# Fitting a helical minibinder to a plant G domain

How does a small protein grip a surface that is partly oily and partly polar? The site on the AIG1-type G domain of Immune-associated nucleotide-binding protein 5, from Arabidopsis thaliana, mixes leucines, isoleucines and phenylalanines with amides, hydroxyls and charges. Covering a nonpolar group is usually favorable, while covering a polar one strips away water whose hydrogen bonds need replacing.

Here we compare a ranked series of variants of a 64-residue minibinder. All the structures and binding effects are predicted by computer, and none is measured in a laboratory.

The target sequence: EPVRNIVLVGPTGNGKSSTGNSLIGKEVFILETVECKTCKAKTLDGQIINVIDTPGLFDLSVSTDYMNKEIINCLTLTDGGLHAVVLVLSVGTDILKEEEAALNKLQLLFGSKIVDYLVVLFTGGDVLEKENKTLDDYLSRGCPEFLKTVLRLCGGRRVLFNNKTTDEVKKIEQVKQLLAHVEAIENLNGGKALFTEENDLNEK

The starting binder: HSPRETRAARRRARYFSRYLAELGGDPDEIARLGALIENPDADFDDLVDVLNRLYVAMQEAAAR

Each step mutates the template, meaning the best design so far. Mutations are always in the binder, and every residue mentioned with a number of 64 or higher belongs to the target.

## The middle of helix 1

What do R12→Y and Y15→H, about a turn apart on the binder's helix 1, do together? The modelled interface improves greatly, and the double mutant becomes the template. The starting binder has no reliably predicted position on the target, so there are no earlier contacts to compare. Now Y12 lies against the target's N68, I71, L75 and F195 and hydrogen-bonds to N68, while H15 touches F195 and bonds to the backbone of F110. Rings with polar groups plausibly suit this mixed patch, though the step cannot divide the credit between them.

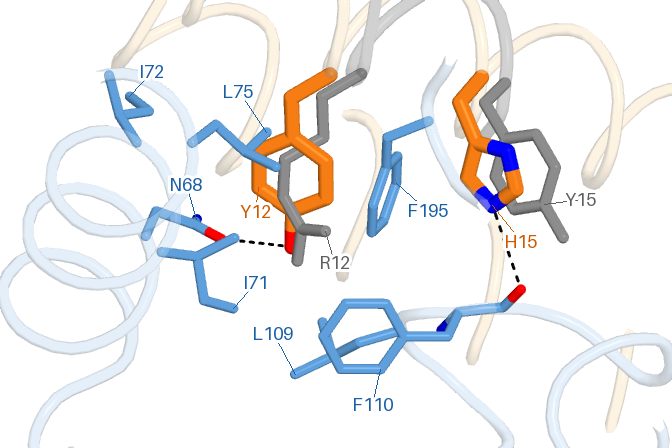
R12→Y and Y15→H, with old side chains in gray, new ones in orange and target residues, including N68, L75, F110 and F195, in blue. In every panel, a dashed line is a polar contact in that particular model; the discussion ignores those that don't recur across predictions.

## Across the two contact helices

What happens with Y19→A in helix 1 and L51→H in helix 3? Computed binding goes down, and neither is kept. Y19 rests on the target's L108 and G111, whereas alanine makes no lasting contact. H51 keeps leucine's contact with N68 but loses I72. Both mutations give up nonpolar packing, so either could be responsible.

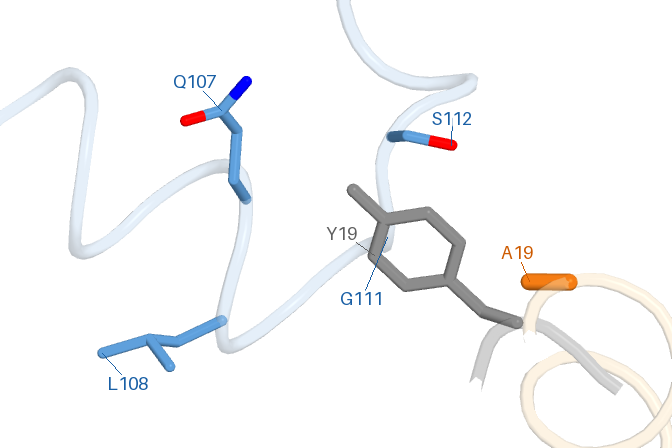
Y19→A beside the target's Q107, L108, G111 and S112.

How does Y55→H in helix 3 fare? Predicted affinity is about the same, and the template keeps tyrosine. Y55 covers the target's T64, M67, L108 and L109. The smaller histidine holds only T64 and L108 among these, but adds a hydrogen bond to N68 that may offset the lost packing.

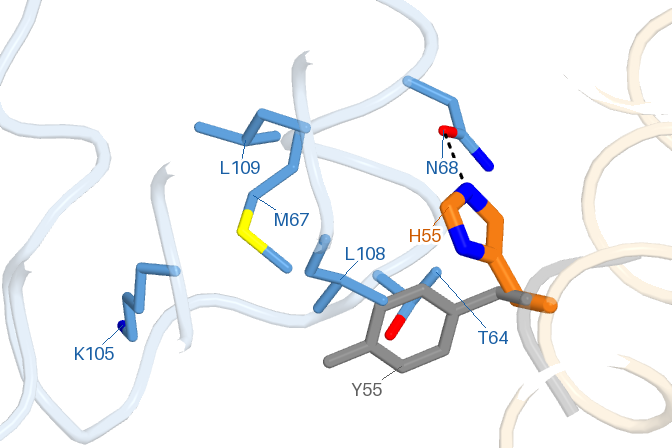
Y55→H with the target's T64, M67, N68, L108 and L109.

What does a larger ring, Y12→W, do in helix 1? Predicted affinity decreases, so Y12 stays. Tryptophan still hydrogen-bonds to the target's N68 and extends its packing to L109 and F110. However, the binder's H15 trades its bond to the F110 backbone for one to D200, and R4 loses its salt bridge with D79. The extra bulk may shift how the helix sits.

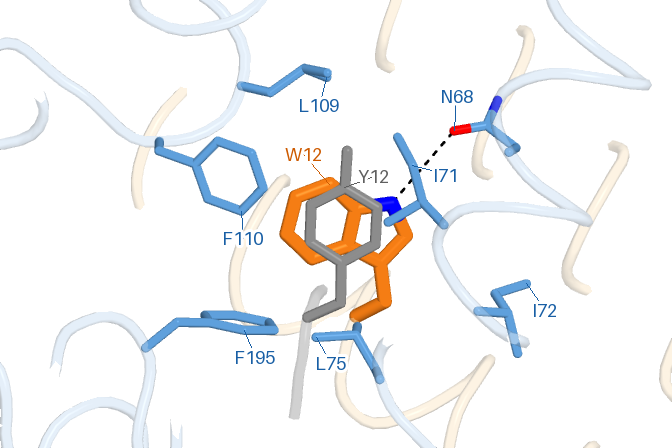
Y12→W among the target's N68, I71, L75, L109, F110 and F195.

And N52→H in helix 3? The modelled interface deteriorates, and the mutation is dropped. N52 hydrogen-bonds to the target's D65 and N68, using an amide that can both donate and accept. Histidine only grazes D65. Although it too is polar, its ring probably cannot put those groups in the same places.

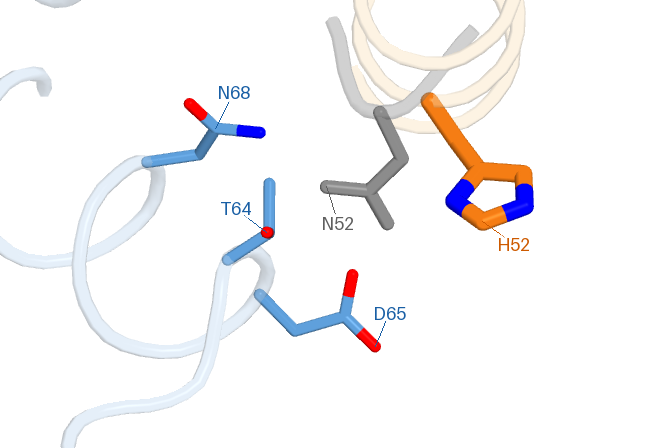
N52→H facing the target's T64, D65 and N68.

What comes of F44→I, earlier in the same helix? It is predicted to be harmless, but is not adopted. F44 leans on the target's K69 and I72, while isoleucine finds no consistent partner. Either that packing contributes little, or changes elsewhere compensate, such as a new salt bridge from the binder's R7 to E197.

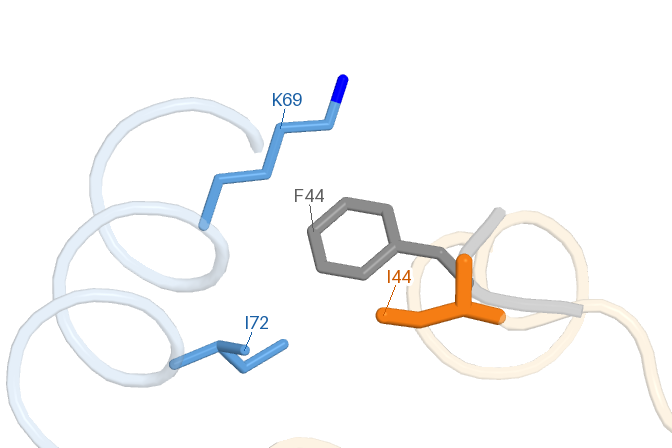
F44→I near the target's K69 and I72.

How does the design respond to N52→L? Computed binding goes down sharply, and the template is unchanged. The binder no longer settles into a dependable position, so no new contacts can be described. Leucine is close to asparagine in size, but its side chain cannot hydrogen-bond to the target's D65 and N68, which suggests that polarity matters here.

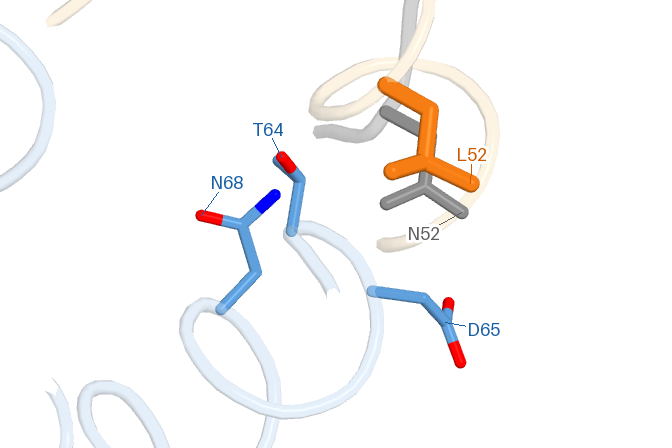
N52→L alongside the target's T64, D65 and N68.

What if Y12→M and H15→L replace those two rings in helix 1? Predicted affinity hardly changes, and Y12 and H15 remain. M12 lies along the target's N68, I71, I72 and L75, and L15 keeps the contact with F195. The hydrogen bonds from both positions disappear, although the binder's Y19 picks up one to the F110 backbone. Nonpolar packing may therefore be much of what this pair supplies.

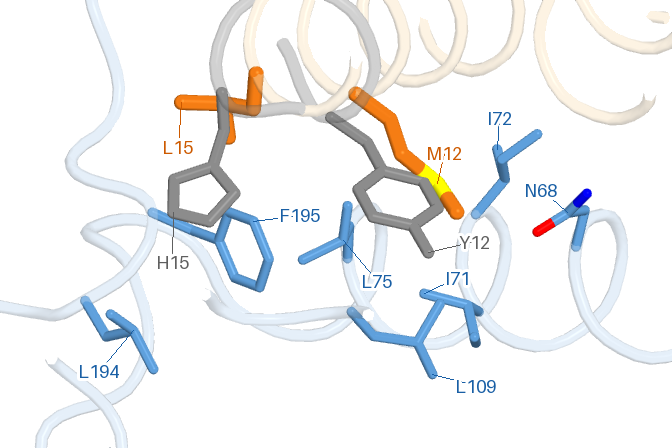
Y12→M and H15→L with the target's N68, I71, I72, L75 and F195.

Where does the small, polar N52→T leave the design? Predicted affinity is lower, so asparagine stays. Threonine touches the target's T64 but makes neither of the hydrogen bonds to D65 and N68. Its hydroxyl sits closer to the backbone than asparagine's amide and may lack the reach.

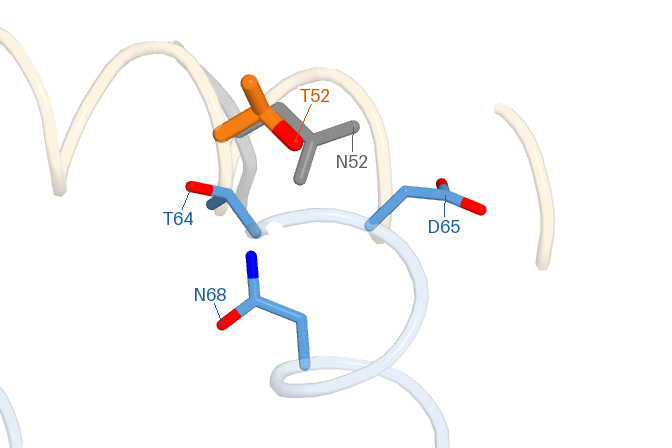
N52→T next to the target's T64, D65 and N68.

## The early turns of helix 1

What is the effect of adding a charge with A8→D? The modelled interface deteriorates slightly, and A8 is retained. Alanine just brushes the target's I72, L75 and T76. Aspartate presses against L75 and T76 and hydrogen-bonds to both the side chain and backbone of T76, while the binder's E5 loses its contact there. The new bonds may not repay the cost of pulling a carboxylate partly out of water.

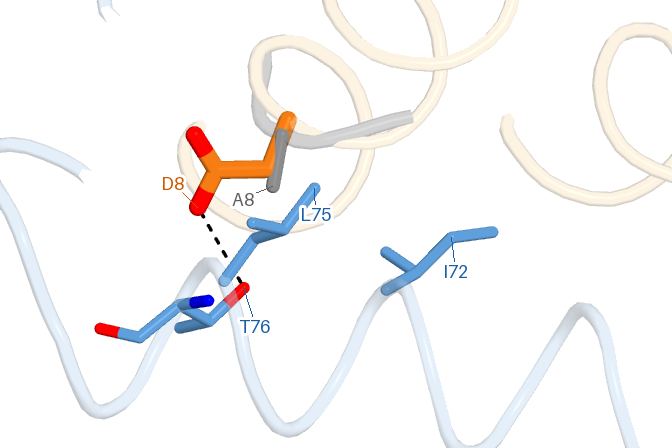
A8→D by the target's I72, L75 and T76.

What about removing two charges with R4→T and R11→S? Computed binding holds roughly steady, and the template keeps both arginines. Their salt bridges, R4 to the target's D79 and R11 to E197, are lost, as are R11's bonds to the L75 and F195 backbones. T4 scarcely reaches T76, while S11 bonds to the D200 backbone and touches L201. These salt bridges may be worth little in water, or the new contacts may make up for them.

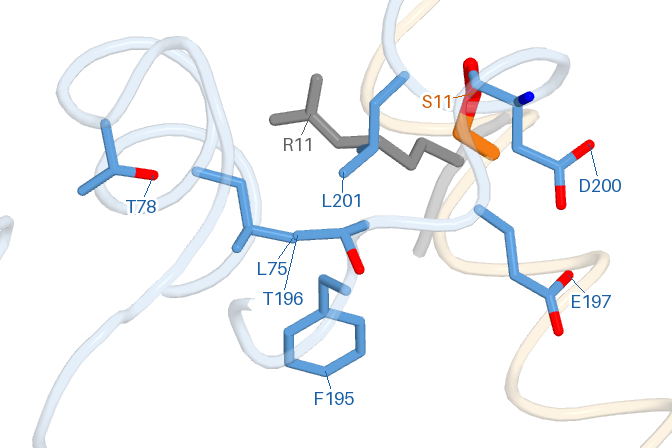
R11→S with the target's L75, F195, E197, D200 and L201.

## The aromatic positions of helix 3

How does an amide compare with a ring in Y55→Q? Predicted affinity is slightly lower, and tyrosine stays. Glutamine hydrogen-bonds to the target's N68 but gives up the packing on T64, M67, L108 and L109. Histidine makes a similar bond while keeping part of that packing, so a ring seems modestly useful here.

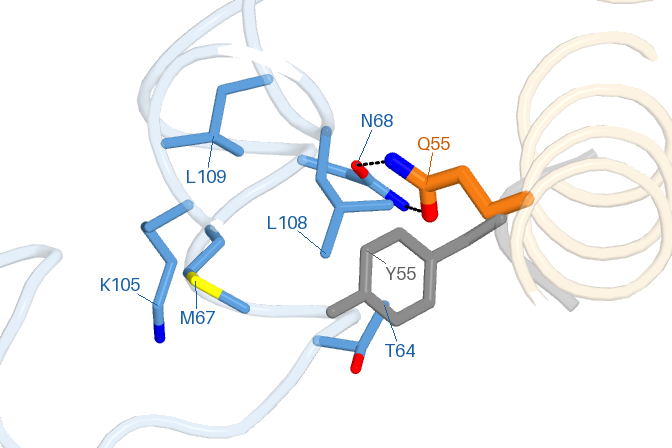
Y55→Q among the target's T64, M67, N68, L108 and L109.

What does the added hydroxyl of F44→Y do? Predicted affinity increases, and Y44 joins the template. Tyrosine rests on the target's K69 and I72 just as phenylalanine does, with no new hydrogen bond, so the contacts do not explain the gain.

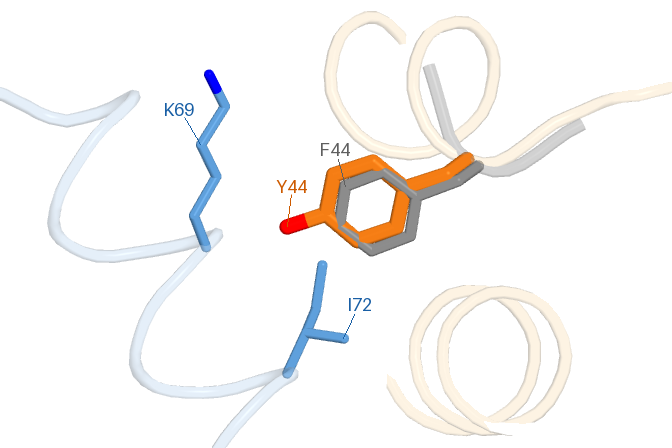
F44→Y against the target's K69 and I72.

## Along the binding face of helix 1

What follows from A9→V? It is predicted to be very harmful and is left out. A9 sits against the target's I72, but with valine the binding arrangement becomes uncertain. A likely reason is that the helices approach too closely here to admit a branched side chain. Valine also favors helices less than alanine does.

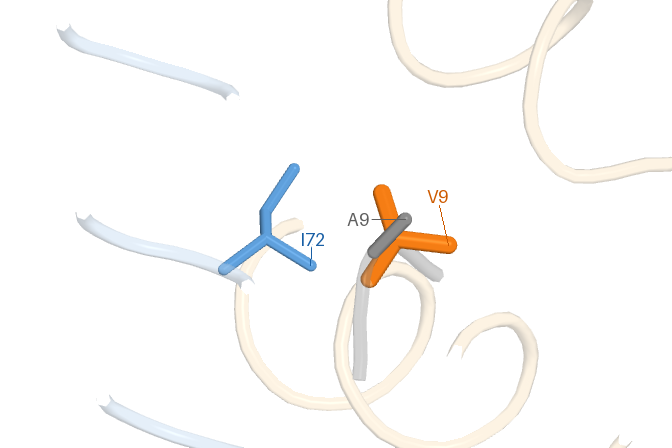
A9→V opposite the target's I72.

What if H15→Y restores the starting residue? Computed binding goes down, so H15 stays. Tyrosine keeps the bond to the target's F110 backbone and the packing on F110 and F195, and it also reaches L194. Elsewhere, the binder's E5, R11 and F16 lose packing on T76, E197 and L109, respectively, perhaps because the larger ring displaces the helix. This step isolates position 15 and favors histidine over tyrosine in the current template.

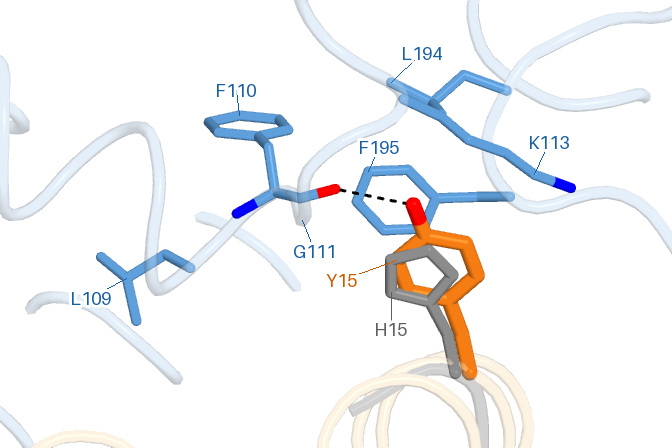
H15→Y beside the target's L109, F110, L194 and F195.

How does R4→K, one positive residue for another, turn out? The modelled interface improves slightly, and K4 is carried forward. Like arginine, lysine touches the target's T76, bonds to its backbone and forms a salt bridge with D79. The binder's Y19 loses a bond to the S112 backbone, and nothing in the contacts accounts for the small gain.

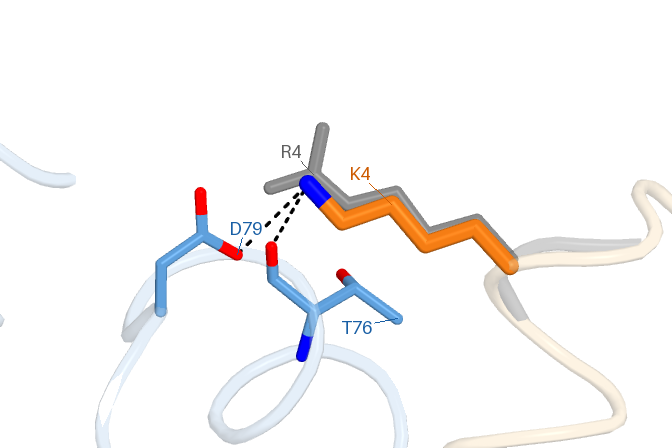
R4→K with the target's T64-side helix residue T76 and loop residue D79.

## Opposite the target's D65 and L108

What does N52→V do in helix 3? Predicted affinity decreases steeply, and the mutation is discarded. Valine makes only glancing contact with the target's D65 and loses both of asparagine's hydrogen bonds. The effect seems to spread to helix 1, where K4 loses its salt bridge and Y12 its packing on N68 and L75. As with leucine, a nonpolar side chain may leave the polar groups opposite it unsatisfied.

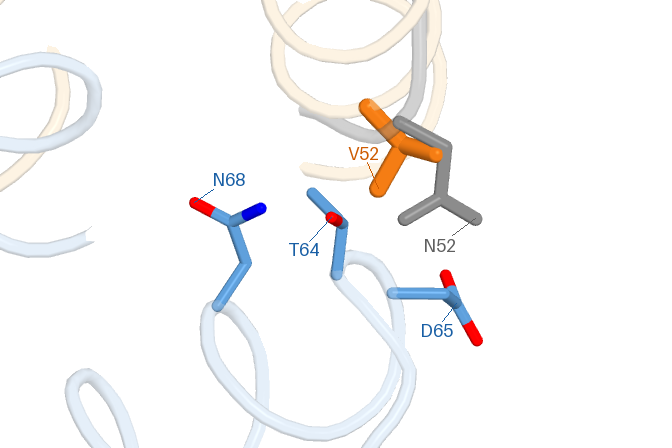
N52→V facing the target's T64, D65 and N68.

And what of F16→Q in helix 1? Computed binding goes up, and Q16 enters the template. Phenylalanine packs against the target's L109, whereas glutamine hydrogen-bonds to the backbone of L108. Nearby, the binder's Y12 switches its hydrogen bond from N68 to the L109 backbone, and Y19 gains contact with Q107, while Y55 and M58 lose some packing on the two leucines. Pairing with the backbone of this stretch may be worth more than the packing given up.

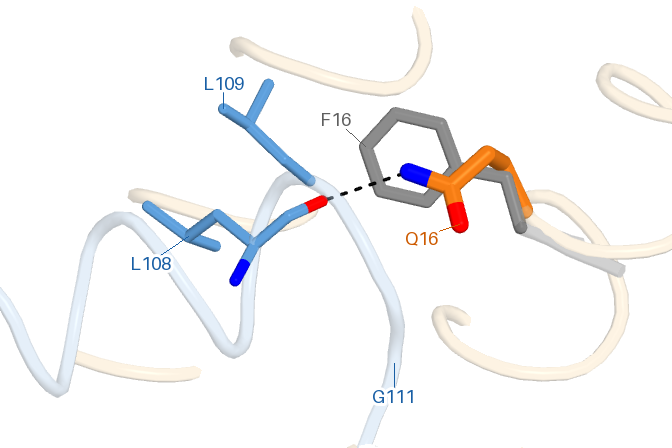
F16→Q near the target's L108, L109 and G111.

## The interface as a whole

The best design of the series carries R4→K, R12→Y, Y15→H, F16→Q and F44→Y. Its predicted affinity is far higher than that of the start, and its interface is modelled with confidence.

Its sequence: HSPKETRAARRYARHQSRYLAELGGDPDEIARLGALIENPDADYDDLVDVLNRLYVAMQEAAAR

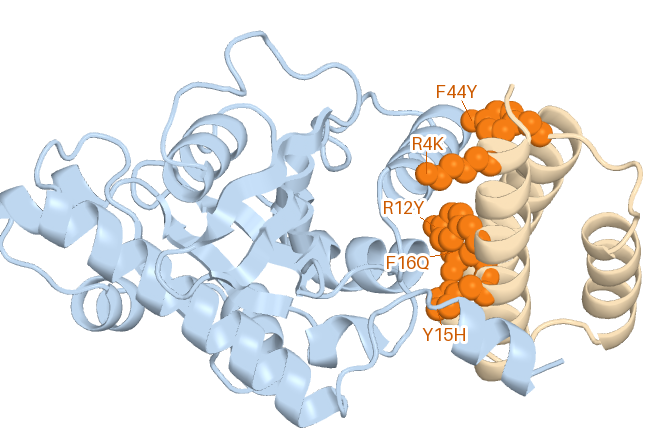
The whole final complex, with the target in pale blue, the binder in pale orange and side chains that differ from the start as orange spheres.

On helix 3, the predictions most clearly favor asparagine at position 52, bonded to the target's D65 and N68. The polar replacements tried lower predicted affinity, and the nonpolar ones lower it far more. They also favor tyrosine at 44 against K69 and I72 and, more mildly, a ring at 55 over T64 and L108.

On helix 1, they favor alanine at 9 against I72, glutamine at 16 for the L108 backbone, and side chains at 12 and 15 that cover I71, L75 and F195. Tyrosine with histidine serves there, and methionine with leucine does about as well. Lysine has a slight edge at 4, although the salt bridges at this end appear dispensable and K4's is absent from the final model.

The predictions argue against valine at 9, tryptophan at 12, tyrosine at 15, the paired mutations Y19→A and L51→H, and, mildly, aspartate at 8. Overall, they favor side chains that cover the nonpolar patch without crowding it, together with amides placed to meet the target's polar groups.